Our target was apolipoprotein D from the fish Labrus, and we began with a minibinder of 65 residues, two helices preceded by a loop.

The target sequence: MKAMQVISLTLLCVMAASAQMLRFGKCPKPPVQANFDSSRYVGKWYEIMKLPTQFQKGECGTATYSPKSPGVIGVLNRELLKDGSINFIVGSAKVKHPSEPAKLEVSFTDIPSPPGPYWVLSSDYETHSLVYGCSDFGLFRLEFAWILSREPTMSEETLQSMQSILSAAGVNPEKMVATNQDETYCAPMNQ

The starting binder: MRLYESMSKEEILAEMAALEAMKKMYSEELERVKDGDPERARKLENGIAYLQFMIDYLYREYIKN

Here is the predicted structure of the unmutated complex.
Amino acid sequence: MKAMQVISLTLLCVMAASAQMLRFGKCPKPPVQANFDSSRYVGKWYEIMKLPTQFQKGECGTATYSPKSPGVIGVLNRELLKDGSINFIVGSAKVKHPSEPAKLEVSFTDIPSPPGPYWVLSSDYETHSLVYGCSDFGLFRLEFAWILSREPTMSEETLQSMQSILSAAGVNPEKMVATNQDETYCAPMNQ
Amino acid sequence: MRLYESMSKEEILAEMAALEAMKKMYSEELERVKDGDPERARKLENGIAYLQFMIDYLYREYIKN
Repeated sequence: MKAMQVISLTLLCVMAASAQMLRFGKCPKPPVQANFDSSRYVGKWYEIMKLPTQFQKGECGTATYSPKSPGVIGVLNRELLKDGSINFIVGSAKVKHPSEPAKLEVSFTDIPSPPGPYWVLSSDYETHSLVYGCSDFGLFRLEFAWILSREPTMSEETLQSMQSILSAAGVNPEKMVATNQDETYCAPMNQ
Repeated sequence: MRLYESMSKEEILAEMAALEAMKKMYSEELERVKDGDPERARKLENGIAYLQFMIDYLYREYIKN
């Protein structure tokens, strides 16, 4: 009994950890930002909130987008690790269909994962962006979501507006976690 | 949610084994539908690829060294 009990509990814990990011069912298809213009979207964005992932290692997350070539955006993601070092990942984002400029695919240079969908659901380019990604794997789906800001802070009004859009898309805002963007804590990111 | 960097090597190995079991489940489902539903078969293949990426990532980041 005790050995079987331990094996059962271990399997449940491992399956729960593996399943935390996977959800049963198909990807939703929420409306995206109308007339999305990637030339206005480039530059630096601060991560304010996100759906958590098991891969999270640091805080103070930022994404910097740069023009690379027609239809291709350079991606630089940075974060502050617990040991004080800066982790970064380099990649690119490509518009998949020219008629749908708000729906991109992101891939990272040294990471052999399949490209991830990157849909801009809402952005005014100057203050906020709401990003959603969902991969349909036939049995389960994998979802990502980010609330991004041009500043390390966001007004409560704007945040609630972004969360309402996510809720309408079927993403429970209560599952999102805030990213630490405290100016003192994140100061090393300025080097 | 439990972060991978908070797990012991033993827990990471158990996670990799669970991901292998999920990959086996996907492979079995792929065999059941491959001749009758090409769109579903492609989604299952993408799922297998993602699961394999996860296994390889965990090995490289937490086991190899």

Every structure and outcome you will meet here was computed, and none was checked by experiment.

Let's see how the binder sat. Its opening loop lay along target Q20 and P52 to K57, with Y4 pairing backbones with Q54. On helix 1, binder E15 hydrogen-bonded to target S18. Both helices met the target's D136 to L142 stretch, where binder M25, Y26, L44 and Y50 found hydrophobic partners and K43 formed a salt bridge with target D136. Each mutant was compared with the best design so far, the parent.

## Mutant 1

With M1->F/Y50->E/R60->L, predicted affinity was far lower. No reliable binding pose emerged. Binder Y50 had rested against target F137 and L142, so a charge among those greasy side chains is a plausible cause, though M1 had also made contacts, around target P52.

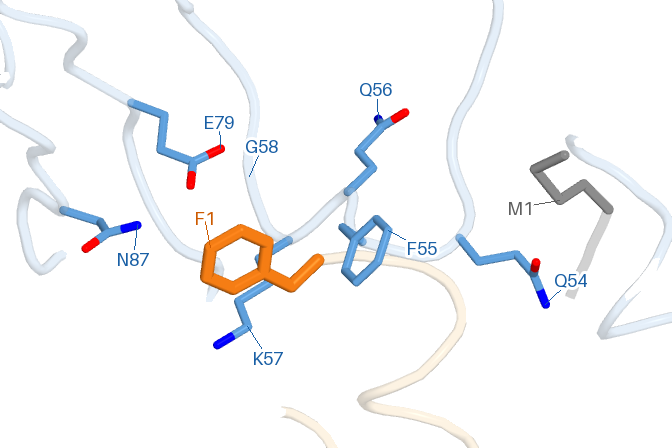
M1->F overlaid on the parent's pose near target Q54 to G58, with the old side chain gray, the new one orange and target residues blue. Here and below, any dashes link polar atoms that lie close in one sampled model; only those that persist from model to model count as bonds in the text.

## Mutant 2

E15->M/A18->W/K43->R ranked far lower, and the binder could not be placed with confidence. Methionine gave up E15's hydrogen bond to target S18, and tryptophan added bulk nearby. Arginine kept the charge facing target D136, but we cannot judge it separately.

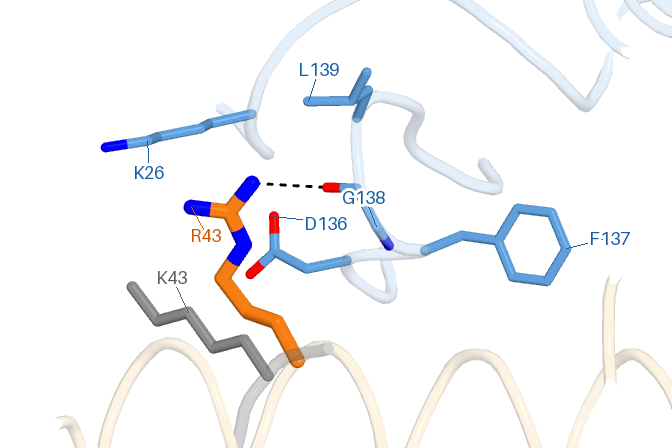
K43->R beside target D136, F137 and G138.

## Mutant 3

M1->A/M25->A was computed to be unfavorable. Binder M1 had touched target Q20 and P52 to Q54, and M25 had touched target F140. Neither alanine held a contact, and new hydrogen bonds elsewhere apparently did not compensate.

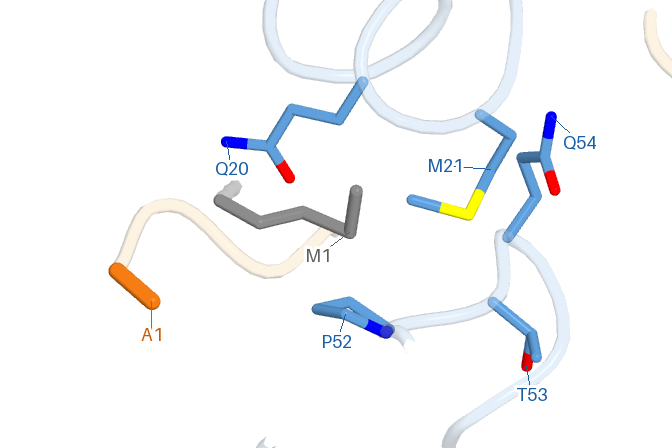
M1->A near target Q20 and P52 to Q54.

## Mutant 4

E15->A/M25->S came out far behind in the prediction, with no dependable pose. The shorter side chains presumably could not replace the hydrogen bond to target S18 or the hydrophobic contact with target F140.

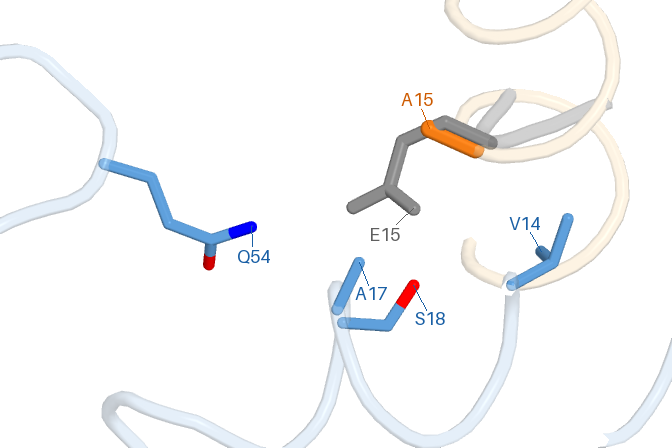
E15->A overlaid on the parent's pose near target A17 and S18.

## Mutant 5

L3->I/E5->W/E15->P/M54->L was predicted to be very harmful, and the pose was uncertain. The original residues had met target Q54, K57, S18 and F55, respectively. Proline may also have disturbed helix 1, since it lacks a backbone NH.

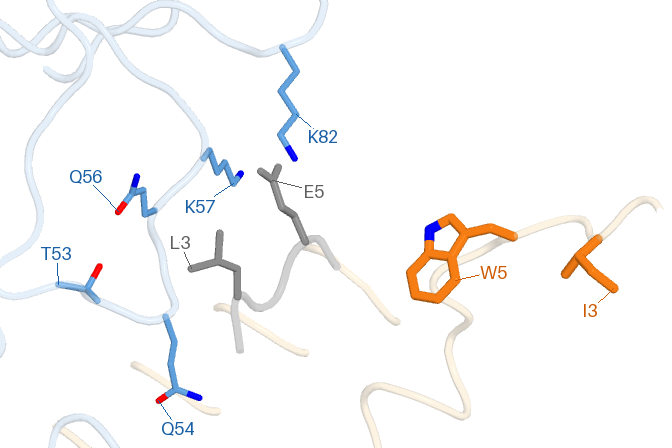
E5->W and L3->I overlaid on the parent's pose near target Q54 and K57.

## Mutant 6

For E5->Y/E15->H/K43->Y/F53->H, predicted affinity was much lower. Again there was no trustworthy pose to inspect. Tyrosine could not have kept K43's salt bridge to target D136, and histidine was more polar than the F53 that lay against target I111 to S113.

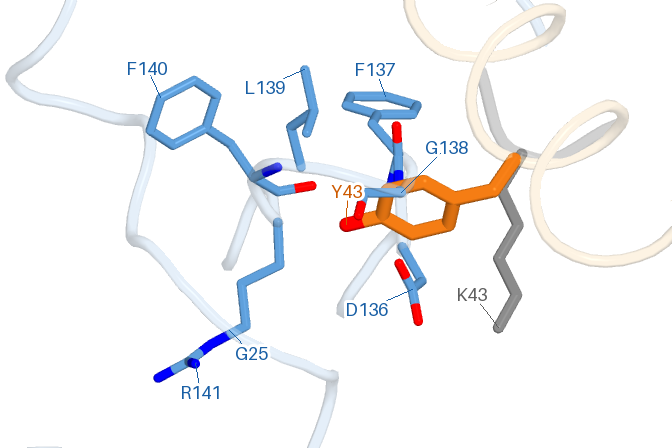
K43->Y overlaid on the parent's pose near target D136 to G138.

## Mutant 7

Y26->F/R40->Q ranked higher and became the parent. Binder F26 lost the hydroxyl's bond to the target F140 backbone but stayed against F137, L139 and F140. Binder Q40 kept the backbone hydrogen bond to target G138 and now nestled against it too. Either mutation could have brought the gain.

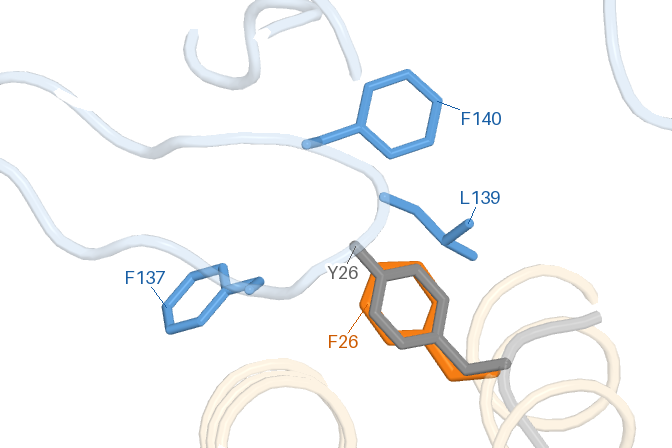
Y26->F among target F137, L139 and F140.

## Mutant 8

R2->M/A21->L/A49->V/E61->I came out behind in the prediction. Binder I61 could not keep the salt bridge to target K57, and M2 held its backbone bond to target Q20 but not to Q54. L21 found no partner, while V49 simply kept touching target P114. The lost polar contacts may explain the drop.

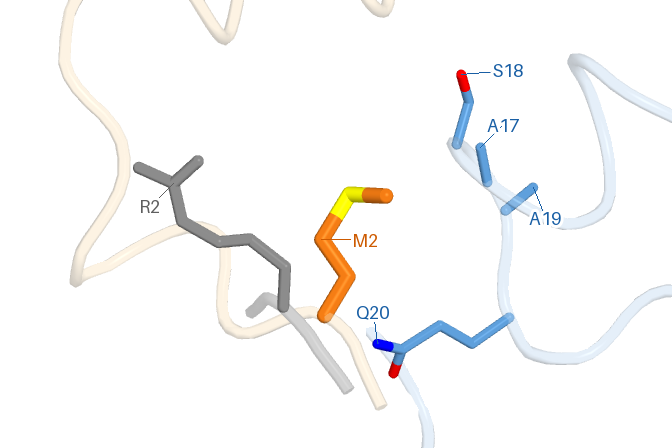
R2->M beside target A17 to Q20.

## Mutant 9

M7->F/M25->A was predicted to be harmful. Binder F7 reached target A17, but A25 lost the contact with target M15. The opening loop also let go of target Q20 and lost a hydrogen bond to Q54.

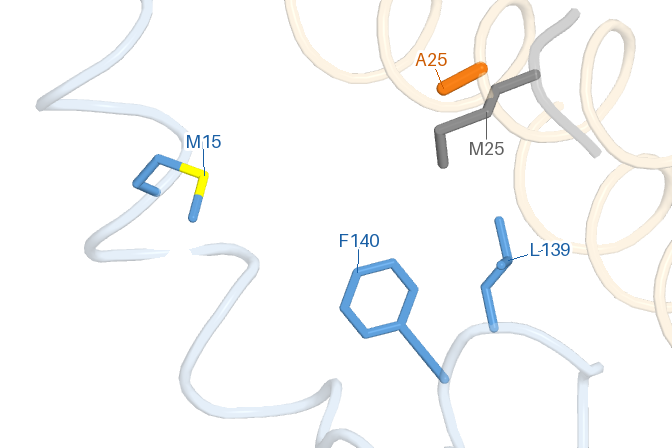
M25->A near target M15, L139 and F140.

## Mutant 10

M1->S/L3->Q/M25->W/F53->L ranked lower. In a shifted pose, binder S1 paired backbones with target Q54, and W25 met target L9, L139 and F140. However, Q3 left target Q54, L53 largely withdrew from target I111 to S113, and binder E5 lost its salt bridge to target K57.

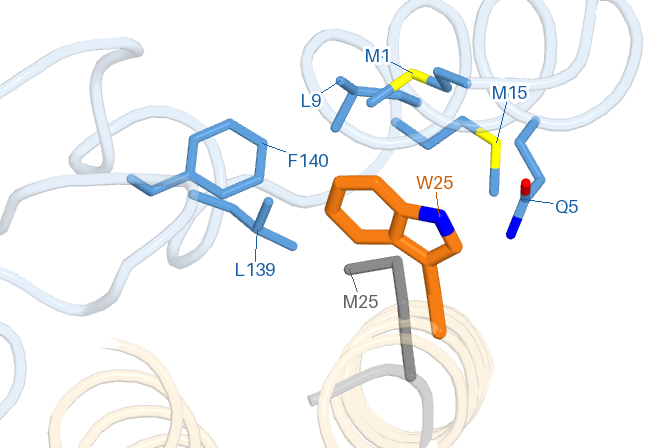
M25->W near target L9, L139 and F140.

## Mutant 11

A18->M/K43->L/N46->D was computed to be strongly unfavorable. Binder M18 only grazed target S18. L43 still touched target D136 but without a salt bridge, and D46, against target F137, put a negative charge near that aspartate. Neighboring contacts with target G138 and L139 went too, perhaps as a consequence.

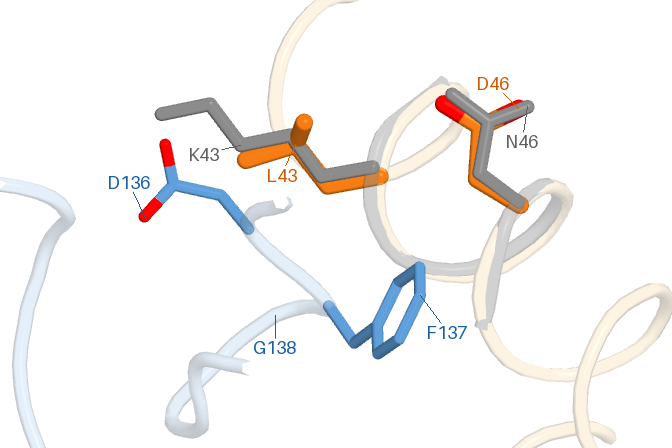
K43->L and N46->D beside target D136, F137 and G138.

## Mutant 12

With Q40->E/F53->Y, predicted affinity was far lower. Binder Y53 kept its contacts and added target F55, whereas E40 lost the bond to the target G138 backbone. Glutamate, unlike glutamine or arginine, cannot normally donate a side-chain hydrogen bond, which makes it the likelier cause. The opening loop lost polar contacts as well.

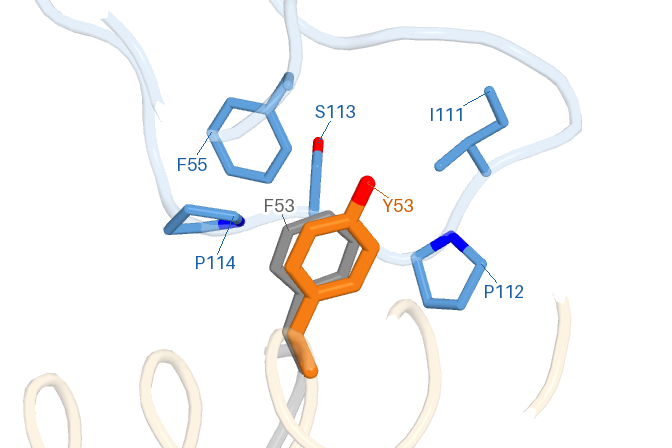
F53->Y near target F55 and I111 to P114.

## Mutant 13

E5->D/A18->M/L19->F/F26->N came out ahead in the prediction, giving us a new parent. The pose shifted. Binder M18 now lay against target V14, M15 and S18, F19 reached target L22, and N26 hydrogen-bonded to the target F137 backbone. D5 let go of target K57, while binder L3 and Y4 settled onto target A19. Notice that M18 had done little in mutant 11, so its contacts seemed to depend on the pose.

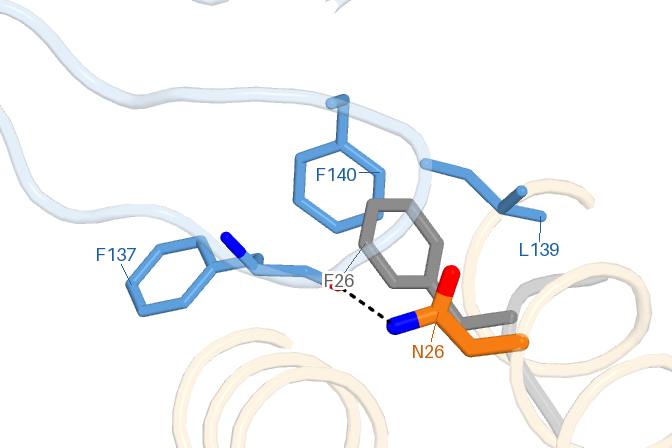
F26->N beside target F137, L139 and F140.

## Mutant 14

A21->R/K43->Q/L51->E ranked much lower. Binder Q43 traded the salt bridge with target D136 for hydrogen bonds to K26 and G138. E51 brought a charge toward target F137 and F140 and scarcely reached them, and R21 stayed marginal. The pose moved, and binder L3 lost its hold on target A19, T53 and Q54.

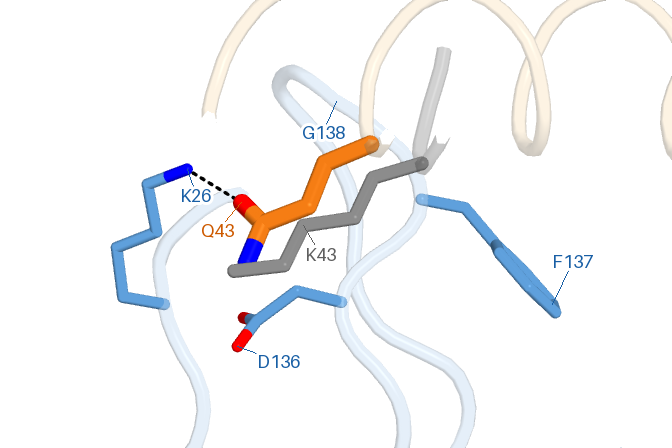
K43->Q near target K26, D136 and G138.

## Mutant 15

Y4->F/E29->T/L44->V was predicted to be very harmful. Without its hydroxyl, binder F4 lost the bond to target Q20 and, in a shifted pose, moved from target A19 to Q54. The shorter T29 and V44 only brushed target L139 and G138, so reach may have mattered too.

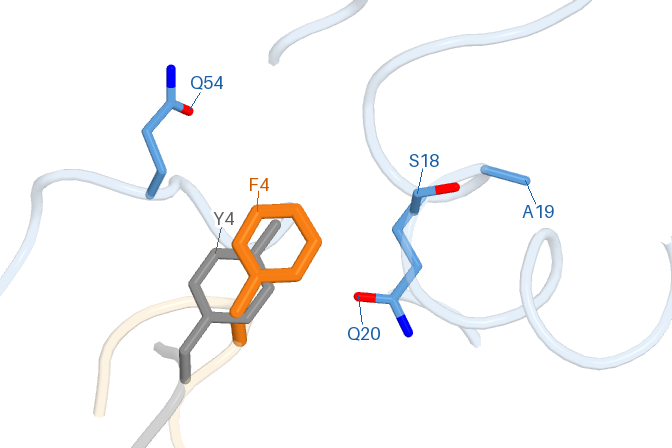
Y4->F near target A19, Q20 and Q54.

## Mutant 16

For A14->L/F53->L, predicted affinity was lower. Neither position had much contact before or after, so the local contacts don't explain it. Elsewhere, binder Y4 and E15 lost hydrogen bonds to target Q20 and A19.

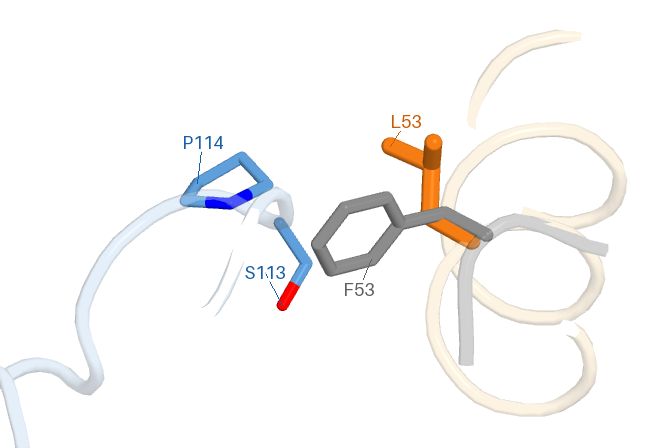
F53->L near target S113 and P114, with the parent overlaid on the new pose.

## Mutant 17

M1->S/L51->A/F53->Y was computed to be favorable and was carried forward. Binder S1 hydrogen-bonded to the target Q54 backbone, and neighboring R2 gained a backbone pairing with target Q56 and a salt bridge to E59. A51 gave up target F140, and Y53 hardly met the target. The better-anchored loop is a plausible reason, although S1 and Y53 had each appeared in a lower-ranked mutant.

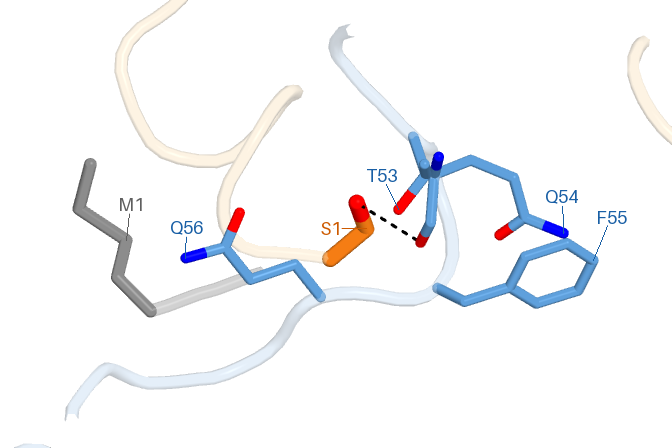
M1->S near target T53 to Q56, with the parent overlaid on the new pose.

## Mutant 18

L3->I/F19->L came out behind in the prediction. Binder I3 kept its contacts and added target Q54, and L19, like F19 in this parent, only skimmed target L22. The cost may have been indirect, as binder E15 and N26 lost hydrogen bonds to the target backbone at A19 and L139.

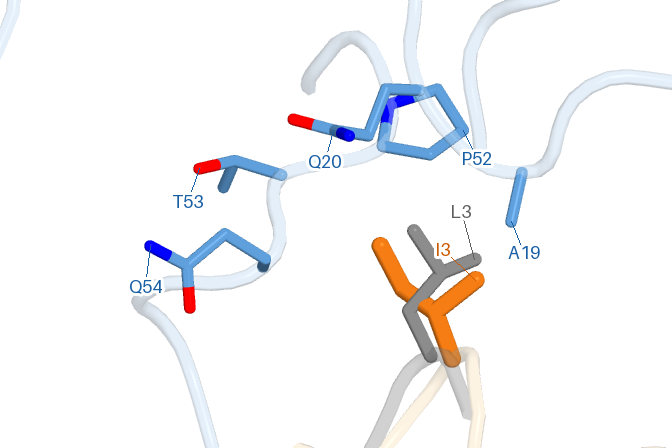
L3->I among target A19 and P52 to Q54.

## Where we ended

The overall best was mutant 17, which ranked far higher than the start and had a confidently predicted interface. Relative to the start, it carried M1->S/E5->D/A18->M/L19->F/Y26->N/R40->Q/L51->A/F53->Y.

The final binder: SRLYDSMSKEEILAEMAMFEAMKKMNSEELERVKDGDPEQARKLENGIAYAQYMIDYLYREYIKN

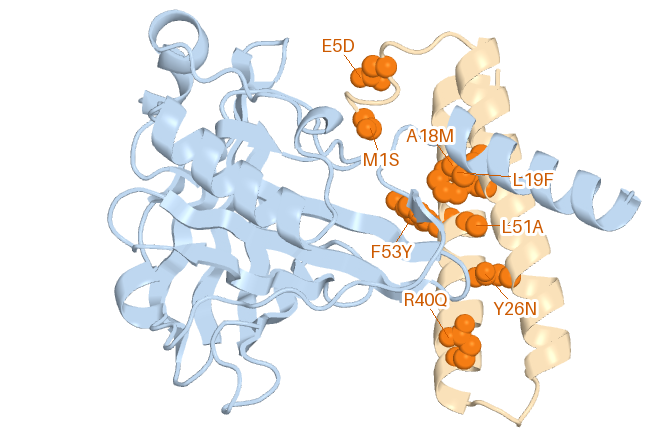
The final complex, with the target pale blue, the binder pale orange and side chains that differ from the start as orange spheres.

So what did this target want? The mutations always came in groups, so take these as tendencies. Around target F137, L139, F140 and L142, the predictions favored hydrophobic contact from binder M22, M25 and Y50. They favored side chains able to donate hydrogen bonds to the backbone there, N26 and Q40, and a lysine at binder position 43 for target D136, with E29 and L44 long enough to reach the same loop.

Along target V14 to L22, they favored binder M18 for packing, with E15 and Y4 for hydrogen bonds. Along target P52 to E59, they favored an opening loop with a small polar S1, a positive R2 and a hydrophobic L3.

As for what to avoid, every mutant that replaced binder E15 or K43 ranked far lower, and every one that replaced M25 also fell behind. The predictions likewise disfavored mutants with a new acidic residue at binder position 40, 46, 50 or 51, facing the target's hydrophobic loop and its D136.